# Redesigning a minibinder against an HDIG-domain protein

The starting design was a helical minibinder of 70 residues, aimed at a putative nucleotidyltransferase with an HDIG domain from Halanaerobium.

Target sequence: MDNEMNLILLLFEGHDLHNQKHAQKTAIFAEMIGEELKMSEAEIELLKKGALLHDVGKFLLPHDILNKPGKLDKVEKEVVSEHPEIGANLLEEAGYDQRIIEIAKYHHEWWDGSGYPEGLKGDQIPQMAQIISIISAFDVMTSSNIYSSIKSIESALIELADYSGLQFSPRLVEVFSKIVRREVV

Starting binder: SRVEEILRLFEEAAEALDRGDPRETLRLIARLLRIGFTEDEAREVGRRVEASGDDRLRWLFALVAFLKAL

Backbone model:
């Protein structure tokens, strides 16, 4: 990694939504789940980069909304919901691999089709985006930040299972939970 | 100069961000990504951004530099 990567990681650390530990943890889990699914080394590197970049569109949202204490109102939530498409556009303009662009665009799609921006359902959602949505949710549940309380690993795994078949792919929840229980618990 | 033009685009992007206009911010950042900075231009813009003490410019410059580093 070069000086530019170090600078952007420091900016992520200064941003309430992401920090250096979050980037490291999501990359580690991306590698582990990619290995379990027998992805190639090249695919694992794309997945890790997508994990780092999936929320990049948030850098262009108003900081007073992103750093607001408490709950966002309906208008503010609509502004935040633009970040997948903004991030995808940024990554496309920067010349990134289409699979990374798709992670940024679709990581808020739900397995049951009730997500956004397009309402993709099941296997319509790129698998790498499905993976990143699970990893990101798990990290939020198990990490300290201004938007959520710390959850135990066991509580986080239970919540992933509760949303299996709704927010998350049942197969990928099963694979990820196996990895967490093997490597972390 | 080209450096001054690049700096003005960063300043405009920072102002759009402050106004809460993410689509205008995106348009300006996309333009910066397309412009194609030389290494010398990037170095001088970075120096000027750091000297400015403006955290918005530091932040946006770091984002553009990161995305260009492919």
């Amino acid at each position: 990694m070069d000086n530019e990567m170090n600078l952007i990681l420091l900016l992520f650390e200064g941003h309430d939504l992401h920090n250096q530990k979050h980037a490291q943890k999501t990359a580690i889990f991306a590698e582990m789940i990619g290995e379990e699914l027998k992805m190639s080394e090249a695919e694992i590197e794309l997945l890790k980069k997508g994990a780092l970049l999936h929320d990049v569109g948030k850098f262009l949202l108003p900081h007073d909304i992103l750093n607001k204490p408490g709950k966002l109102d309906k208008v503010e939530k609509e502004v935040v919901s633009e970040h997948p498409e903004i991030g995808a556009n940024l990554l496309e303009e920067a010349g990134y691999d289409q699979r990374i662009i798709e992670i940024a665009k679709y990581h808020h799609e739900w397995w049951d089709g009730s997500g956004y921006p397009e309402g993709l359902k099941g296997d319509q959602i790129p698998q790498m985006a499905q993976i990143i949505s699970i990893i990101s949710a798990f990290d939020v549940m198990t990490s300290s930040n201004i938007y959520s309380s710390i959850k135990s690993i066991e509580s986080a795994l239970i919540e992933l299972a509760d949303y299996s078949g709704l927010q998350f792919s049942p197969r990928l929840v099963e694979v990820f939970s196996k990895i967490v229980r093997r490597e972390v618990v | 100069s080209r450096v001054e033009e690049i700096l003005r685009l960063f300043e405009e992007a920072a102002e759009a961000l402050d106004r809460g206009d993410p689509r205008e911010t995106l348009r300006l950042i996309a333009r910066l990504l397309r412009i194609g900075f030389t290494e010398d231009e990037a170095r001088e813009v970075g120096r000027r951004v750091e000297a400015s003490g403006d955290d918005r410019l530091r932040w946006l410059f770091a984002l553009v530099a990161f995305l260009k580093a492919l």

The binder lay against a mostly helical surface. Its second helix ran past the target's Leu60, Leu61, Leu90 and Ala94, with binder Arg34 forming a salt bridge to target Glu93. Its fourth helix set Trp59, Leu63, Phe66 and Leu67 against a greasy patch including the target's Ile8, Leu11, Leu53, Phe59 and Tyr96.

Nothing was measured in a laboratory: all structures and effects on binding are model predictions. Each round changed the best design so far, called the template.

## Round 1: R23T and L33R

In the binder's second helix, Arg23 had no steady contact, while Leu33 rested on the target's Glu93 and Ala94. Predicted binding was sharply reduced, and no reliable pose emerged. A charged arginine may fit poorly where leucine covered nonpolar atoms, though the two changes were not separated.

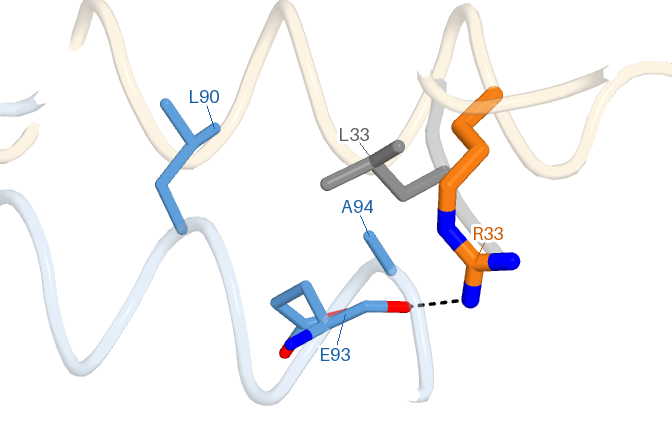
L33R near target Leu90, Glu93 and Ala94, with the old side chain gray, the new one orange and target residues blue. Only one of the repeated predictions is pictured each time, with dashes for its possible hydrogen bonds; the text goes by what most predictions agree on, which may be fewer bonds.

## Round 2: L63R and L67V

Both leucines belonged to the binder's fourth helix, Leu63 touching target Phe59 and Leu67 touching target Leu90 and Tyr96. The variant scored below the template and could not be placed confidently. Burying a charge and shortening a hydrophobic side chain could each have undermined the packing.

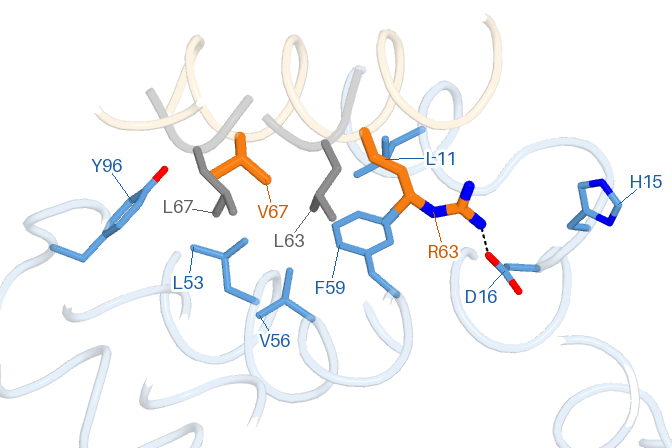
L63R and L67V near target Leu11, Val56, Phe59 and Tyr96.

## Round 3: R23K and L33A

Binder Arg23, without a stable partner, became lysine, and Leu33, beside target Glu93 and Ala94, became alanine. The modelled interface deteriorated, leaving the pose uncertain. Since lysine keeps the charge, the lost bulk at position 33 seems the likelier cause.

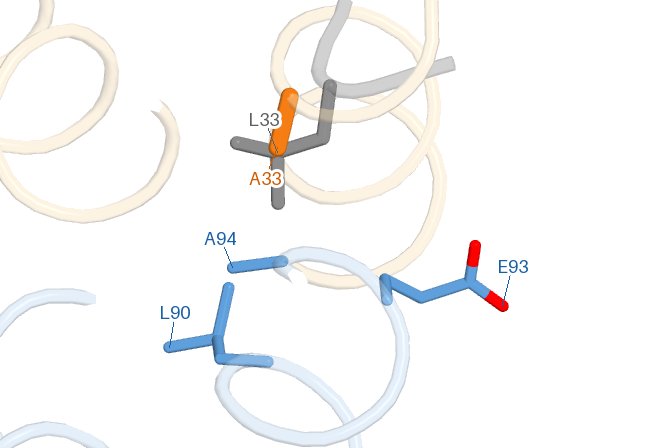
L33A laid onto the template's pose, near target Leu90, Glu93 and Ala94.

## Round 4: P22R and R23Y

Early in the binder's second helix, Pro22 leaned on target Leu61 and Arg23 had no regular partner. Predicted binding was essentially unchanged, so the template stayed. Arg22 made a salt bridge to target Glu82, Tyr23 found no lasting contact, and binder Trp59 left target His63. The new ion pair may merely have offset lost packing.

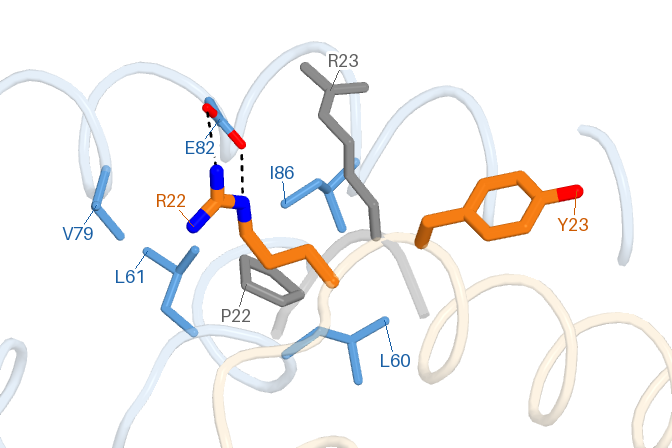
P22R and R23Y near target Leu61, Glu82 and Ile86.

## Round 5: L63K and L67K

Lysines replaced binder Leu63, which met target Phe59, and Leu67, which met target Leu90 and Tyr96. The result was expected to be a weaker binder and had no dependable pose. Charged groups give up water reluctantly, and this nonpolar surface probably offered little in return.

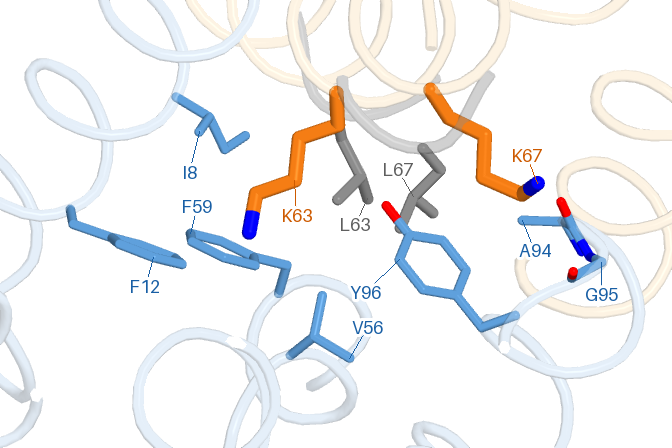
L63K and L67K laid onto the template's pose, near target Ile8, Phe59 and Tyr96.

## Round 6: T25W

Thr25, in the binder's second helix, sat against target Leu60. Tryptophan there was predicted to be strongly deleterious. With no trustworthy pose the cause is uncertain, but the large indole ring probably lacked room.

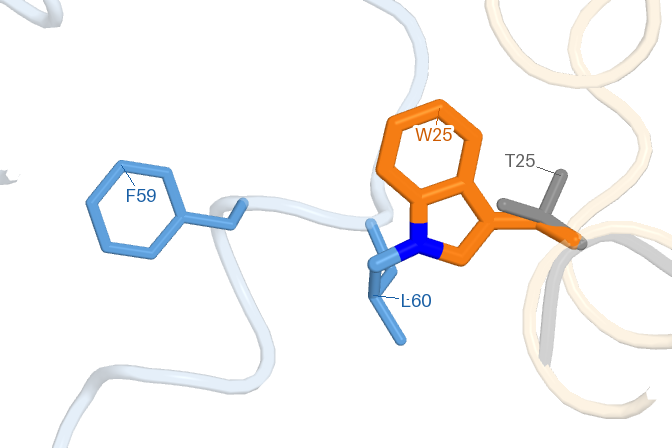
T25W near target Phe59 and Leu60.

## Round 7: A69H

Ala69, in the binder's tail, made no consistent contact. With histidine, predicted binding was greatly improved, and the variant became the template. His69 packed against target Tyr96, while binder Trp59 exchanged target His63 for Gly14. The ring may have extended the interface to a spot that alanine was too short to reach.

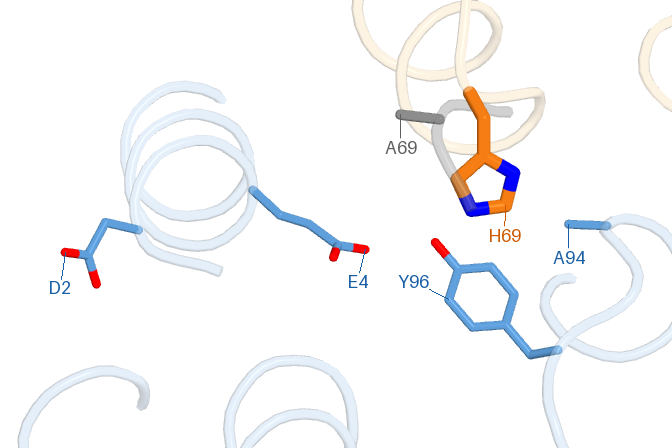
A69H near target Glu4, Ala94 and Tyr96.

## Round 8: G20R and F66W

Gly20, in a binder loop, grazed target Pro62, while Phe66 nestled among target Glu4, Leu7, Ile8, Leu11 and Leu53. The pair scored far below the template.

Arg20 reached target Pro62 and Ile65 and formed a salt bridge with Asp64, and Trp66 added target Val56 and Phe59. However, binder Trp59 lost its hydrogen bond to the backbone of target Leu11, and binder Leu63 lost contact with that residue. The bigger ring may have displaced its neighbours, or the loop may have needed glycine's flexibility.

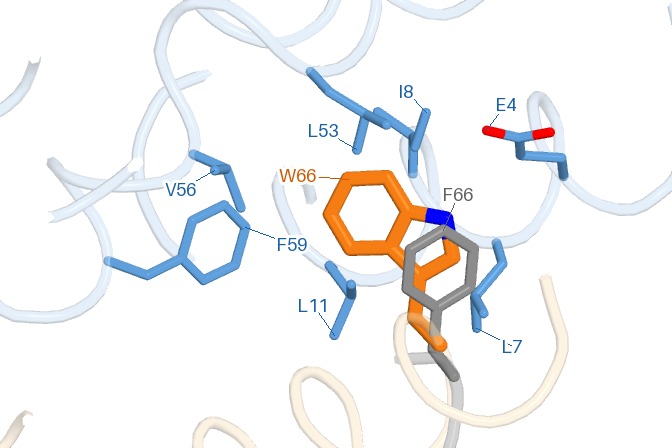
F66W among target Leu7, Ile8, Leu11, Leu53, Val56 and Phe59.

## Round 9: L63D and F66V

Binder Leu63 covered target Leu11 and Phe59, and Phe66 filled the neighbouring pocket around target Ile8 and Leu53. The modelled interface deteriorated severely, with no convincing pose. Aspartate brought charge to a greasy patch and valine probably left a cavity; either could have been enough.

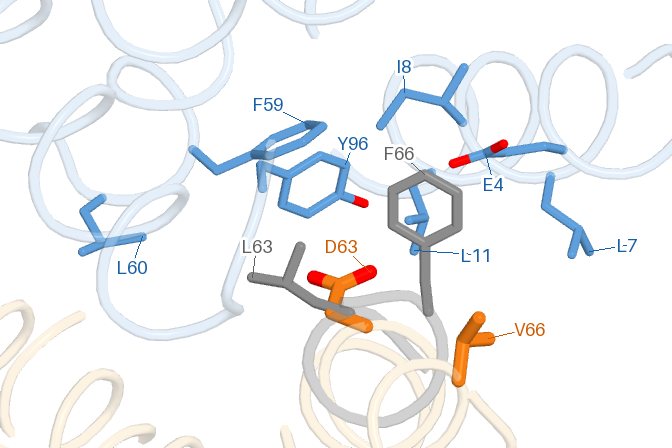
F66V and L63D laid onto the template's pose, near target Ile8, Leu11 and Phe59.

## Round 10: R23M and A62P

Binder Arg23 brushed target Glu82, and Ala62, in the fourth helix, brushed target Leu11. Together the changes were predicted to be deleterious. Met23 only grazed target Ile86, and Pro62 stayed marginal. Binder Trp59 shifted toward target His63, and Leu63 lost target Leu11. Proline lacks the backbone hydrogen a helix needs, so it may have distorted this one.

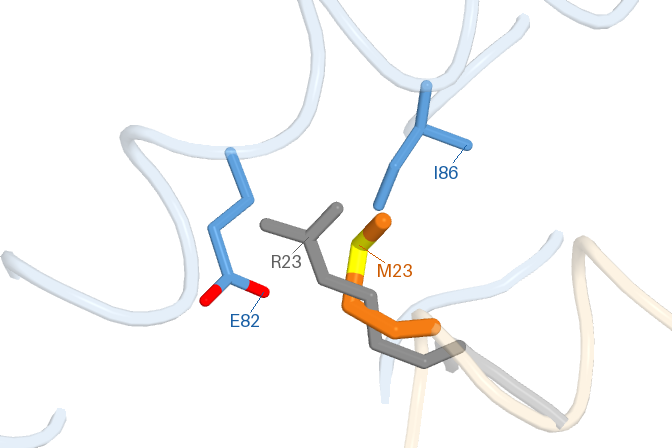
R23M near target Glu82 and Ile86.

## Round 11: L70V

The binder's last residue, Leu70, had no steady contact in the current template. Valine reduced predicted binding markedly. Yet Val70 packed on target Tyr96, and binder Trp59 gained a hydrogen bond to target His15, so the contacts do not explain the loss.

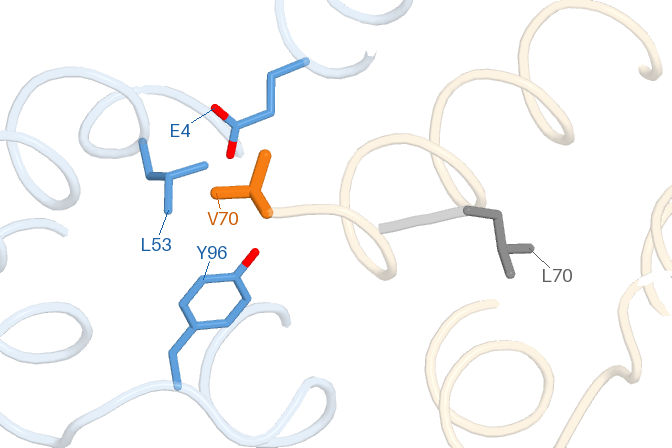
L70V near target Glu4, Leu53 and Tyr96, with the old binder laid onto the new pose.

## Round 12: L26E and A30K

In the binder's second helix, Leu26 touched target Leu60, Asn89 and Leu90, and Ala30 touched target Glu93. This variant scored above the template and replaced it.

Glu26 lay against target Ile86 and hydrogen-bonded to Asn89, while Lys30 packed on Glu93. Binder Arg23 gained a salt bridge to target Glu82, and Leu33 met target Leu90. Long polar side chains plausibly suited this partly polar edge, although neither change was tested alone.

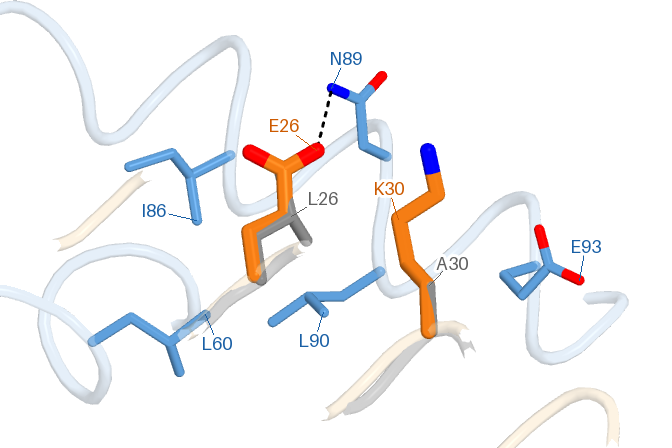
L26E and A30K near target Ile86, Asn89, Leu90 and Glu93.

## Round 13: L33S and L67E

Binder Leu33 now contacted target Leu90, Glu93 and Ala94, and Leu67 contacted target Tyr96. The variant was expected to be a much weaker binder, and its placement was unreliable. As in earlier rounds, removing these leucines probably cost important hydrophobic packing.

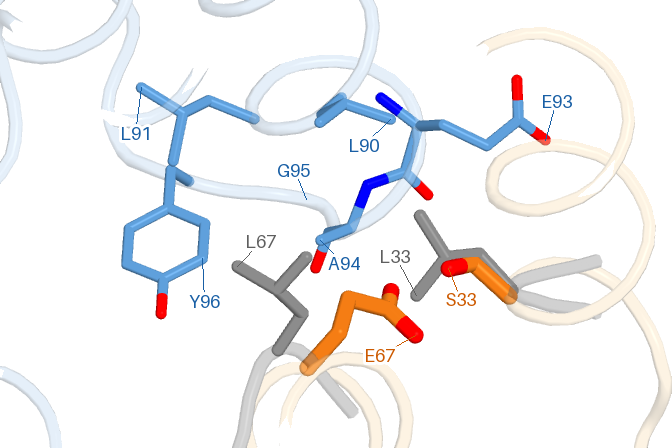
L67E and L33S laid onto the template's pose, near target Leu90, Ala94 and Tyr96.

## Round 14: P22I

Binder Pro22 still rested on target Leu61. Isoleucine was predicted to be neutral and was not kept. It reached target Pro62 and Ile86 as well, but binder Glu26, Leu33 and Phe66 each lost a contact. Gains and losses may have cancelled at this apparently tolerant position.

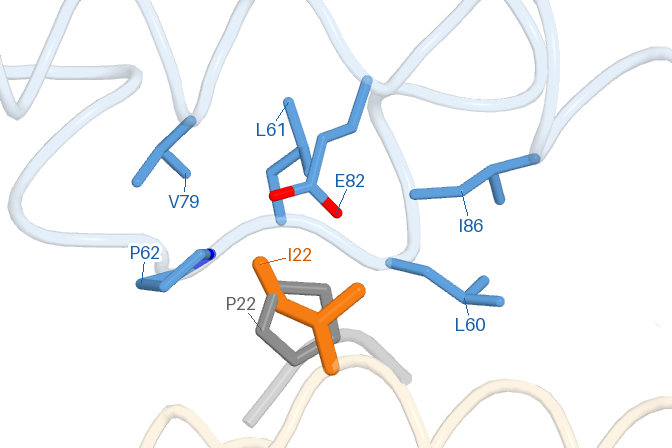
P22I near target Leu61, Pro62 and Ile86.

## Round 15: T25V and W59M

Binder Thr25 touched target Leu60. Trp59 packed on target Leu11, Gly14, His15 and Phe59 and hydrogen-bonded to the Leu11 backbone. The modelled interface improved, giving a new template.

Val25 kept the Leu60 contact, whereas Met59 retained only His15 and Phe59. Valine resembles threonine in size but lacks the hydroxyl, which may suit a leucine neighbour, and flexible methionine may settle more easily than tryptophan. Their separate contributions are unknown.

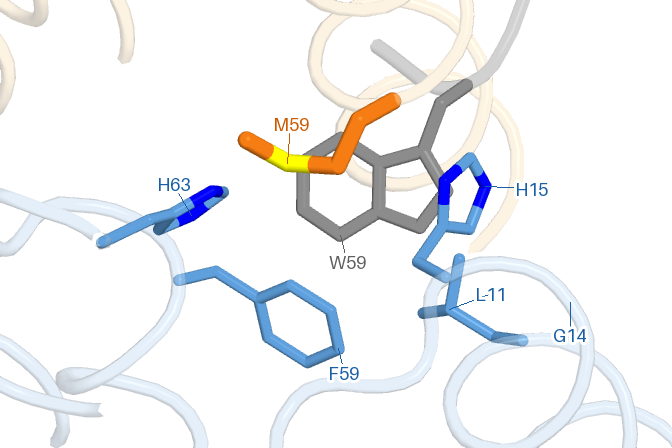
W59M near target Leu11, Gly14, His15 and Phe59.

## Round 16: E26A and H69Y

Binder Glu26 packed on target Ile86 and hydrogen-bonded to Asn89, while His69 by now only skimmed target Glu4 and Tyr96. Predicted binding was heavily reduced. Ala26 lost both interactions, Tyr69 merely grazed Glu4, and binder Met59 slipped off target His15. Shortening position 26 plausibly contributed, though tyrosine may share the blame.

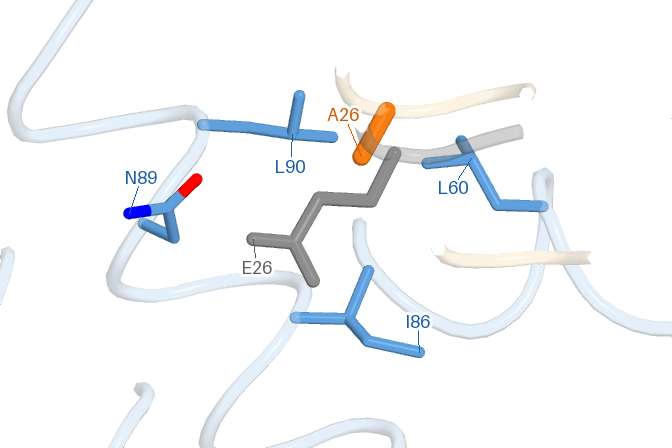
E26A near target Leu60, Ile86, Asn89 and Leu90.

## Round 17: L17E and H69Y

Leu17, in the binder's first helix, lay on target Leu60, and His69 lightly touched target Glu4 and Tyr96. The variant scored below the template. Glu17 gave up that packing and only brushed target Phe59, Leu61 and His63, while Tyr69 held no steady contact. A charge probably suited this nonpolar spot poorly, but tyrosine's effect again was not isolated.

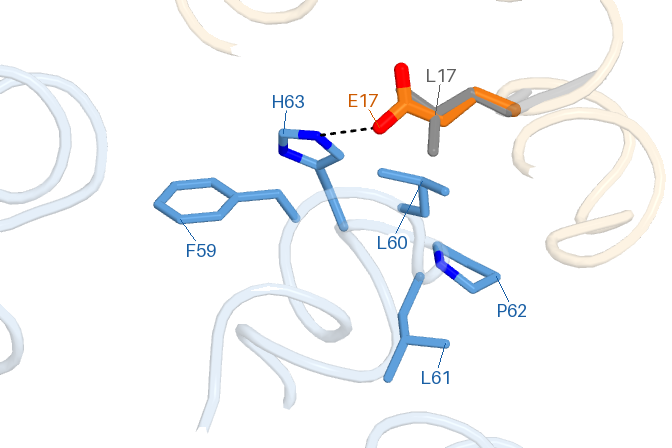
L17E near target Phe59, Leu60, Leu61 and His63.

## The final design

The best design came from round 15 and carried T25V, L26E, A30K, W59M and A69H. It scored far above the start, with a confidently predicted interface.

Final binder: SRVEEILRLFEEAAEALDRGDPREVERLIKRLLRIGFTEDEAREVGRRVEASGDDRLRMLFALVAFLKHL

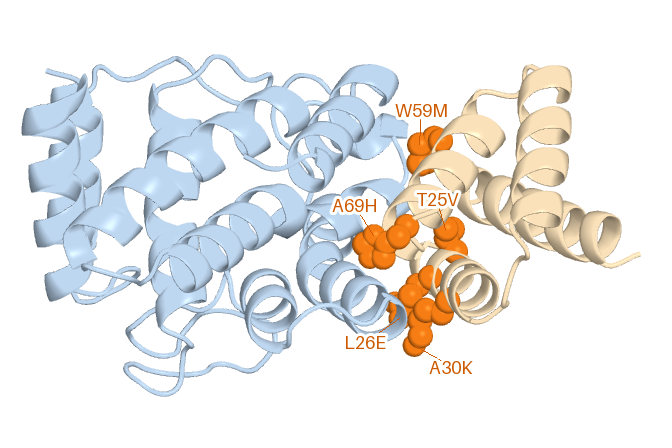
The final complex, with the target pale blue, the binder pale orange and side chains that differ from the start as orange spheres.

## What the predictions favor

The predictions favor a hydrophobic centre: binder Phe66 in the pocket around target Ile8, Leu11 and Leu53, Leu63 and Met59 on target Phe59, and Leu67 on target Tyr96. Binder Leu17 and a compact Val25 covered target Leu60, while Ile29 and Leu33 covered target Leu90.

At the edge they favor long polar side chains, with binder Glu26 meeting target Asn89, Arg23 pairing with target Glu82 and Glu85, and Lys30 and Arg34 beside target Glu93. In the tail they favor His69 and Leu70, despite their sparse final contacts.

The clearest things to avoid are tryptophan at binder position 25 and valine at 70. Paired changes also argue against charge at 17, 63 or 67, small or polar residues at 33, resizing Phe66, and proline at 62. Extra contacts alone did not reliably improve predicted binding.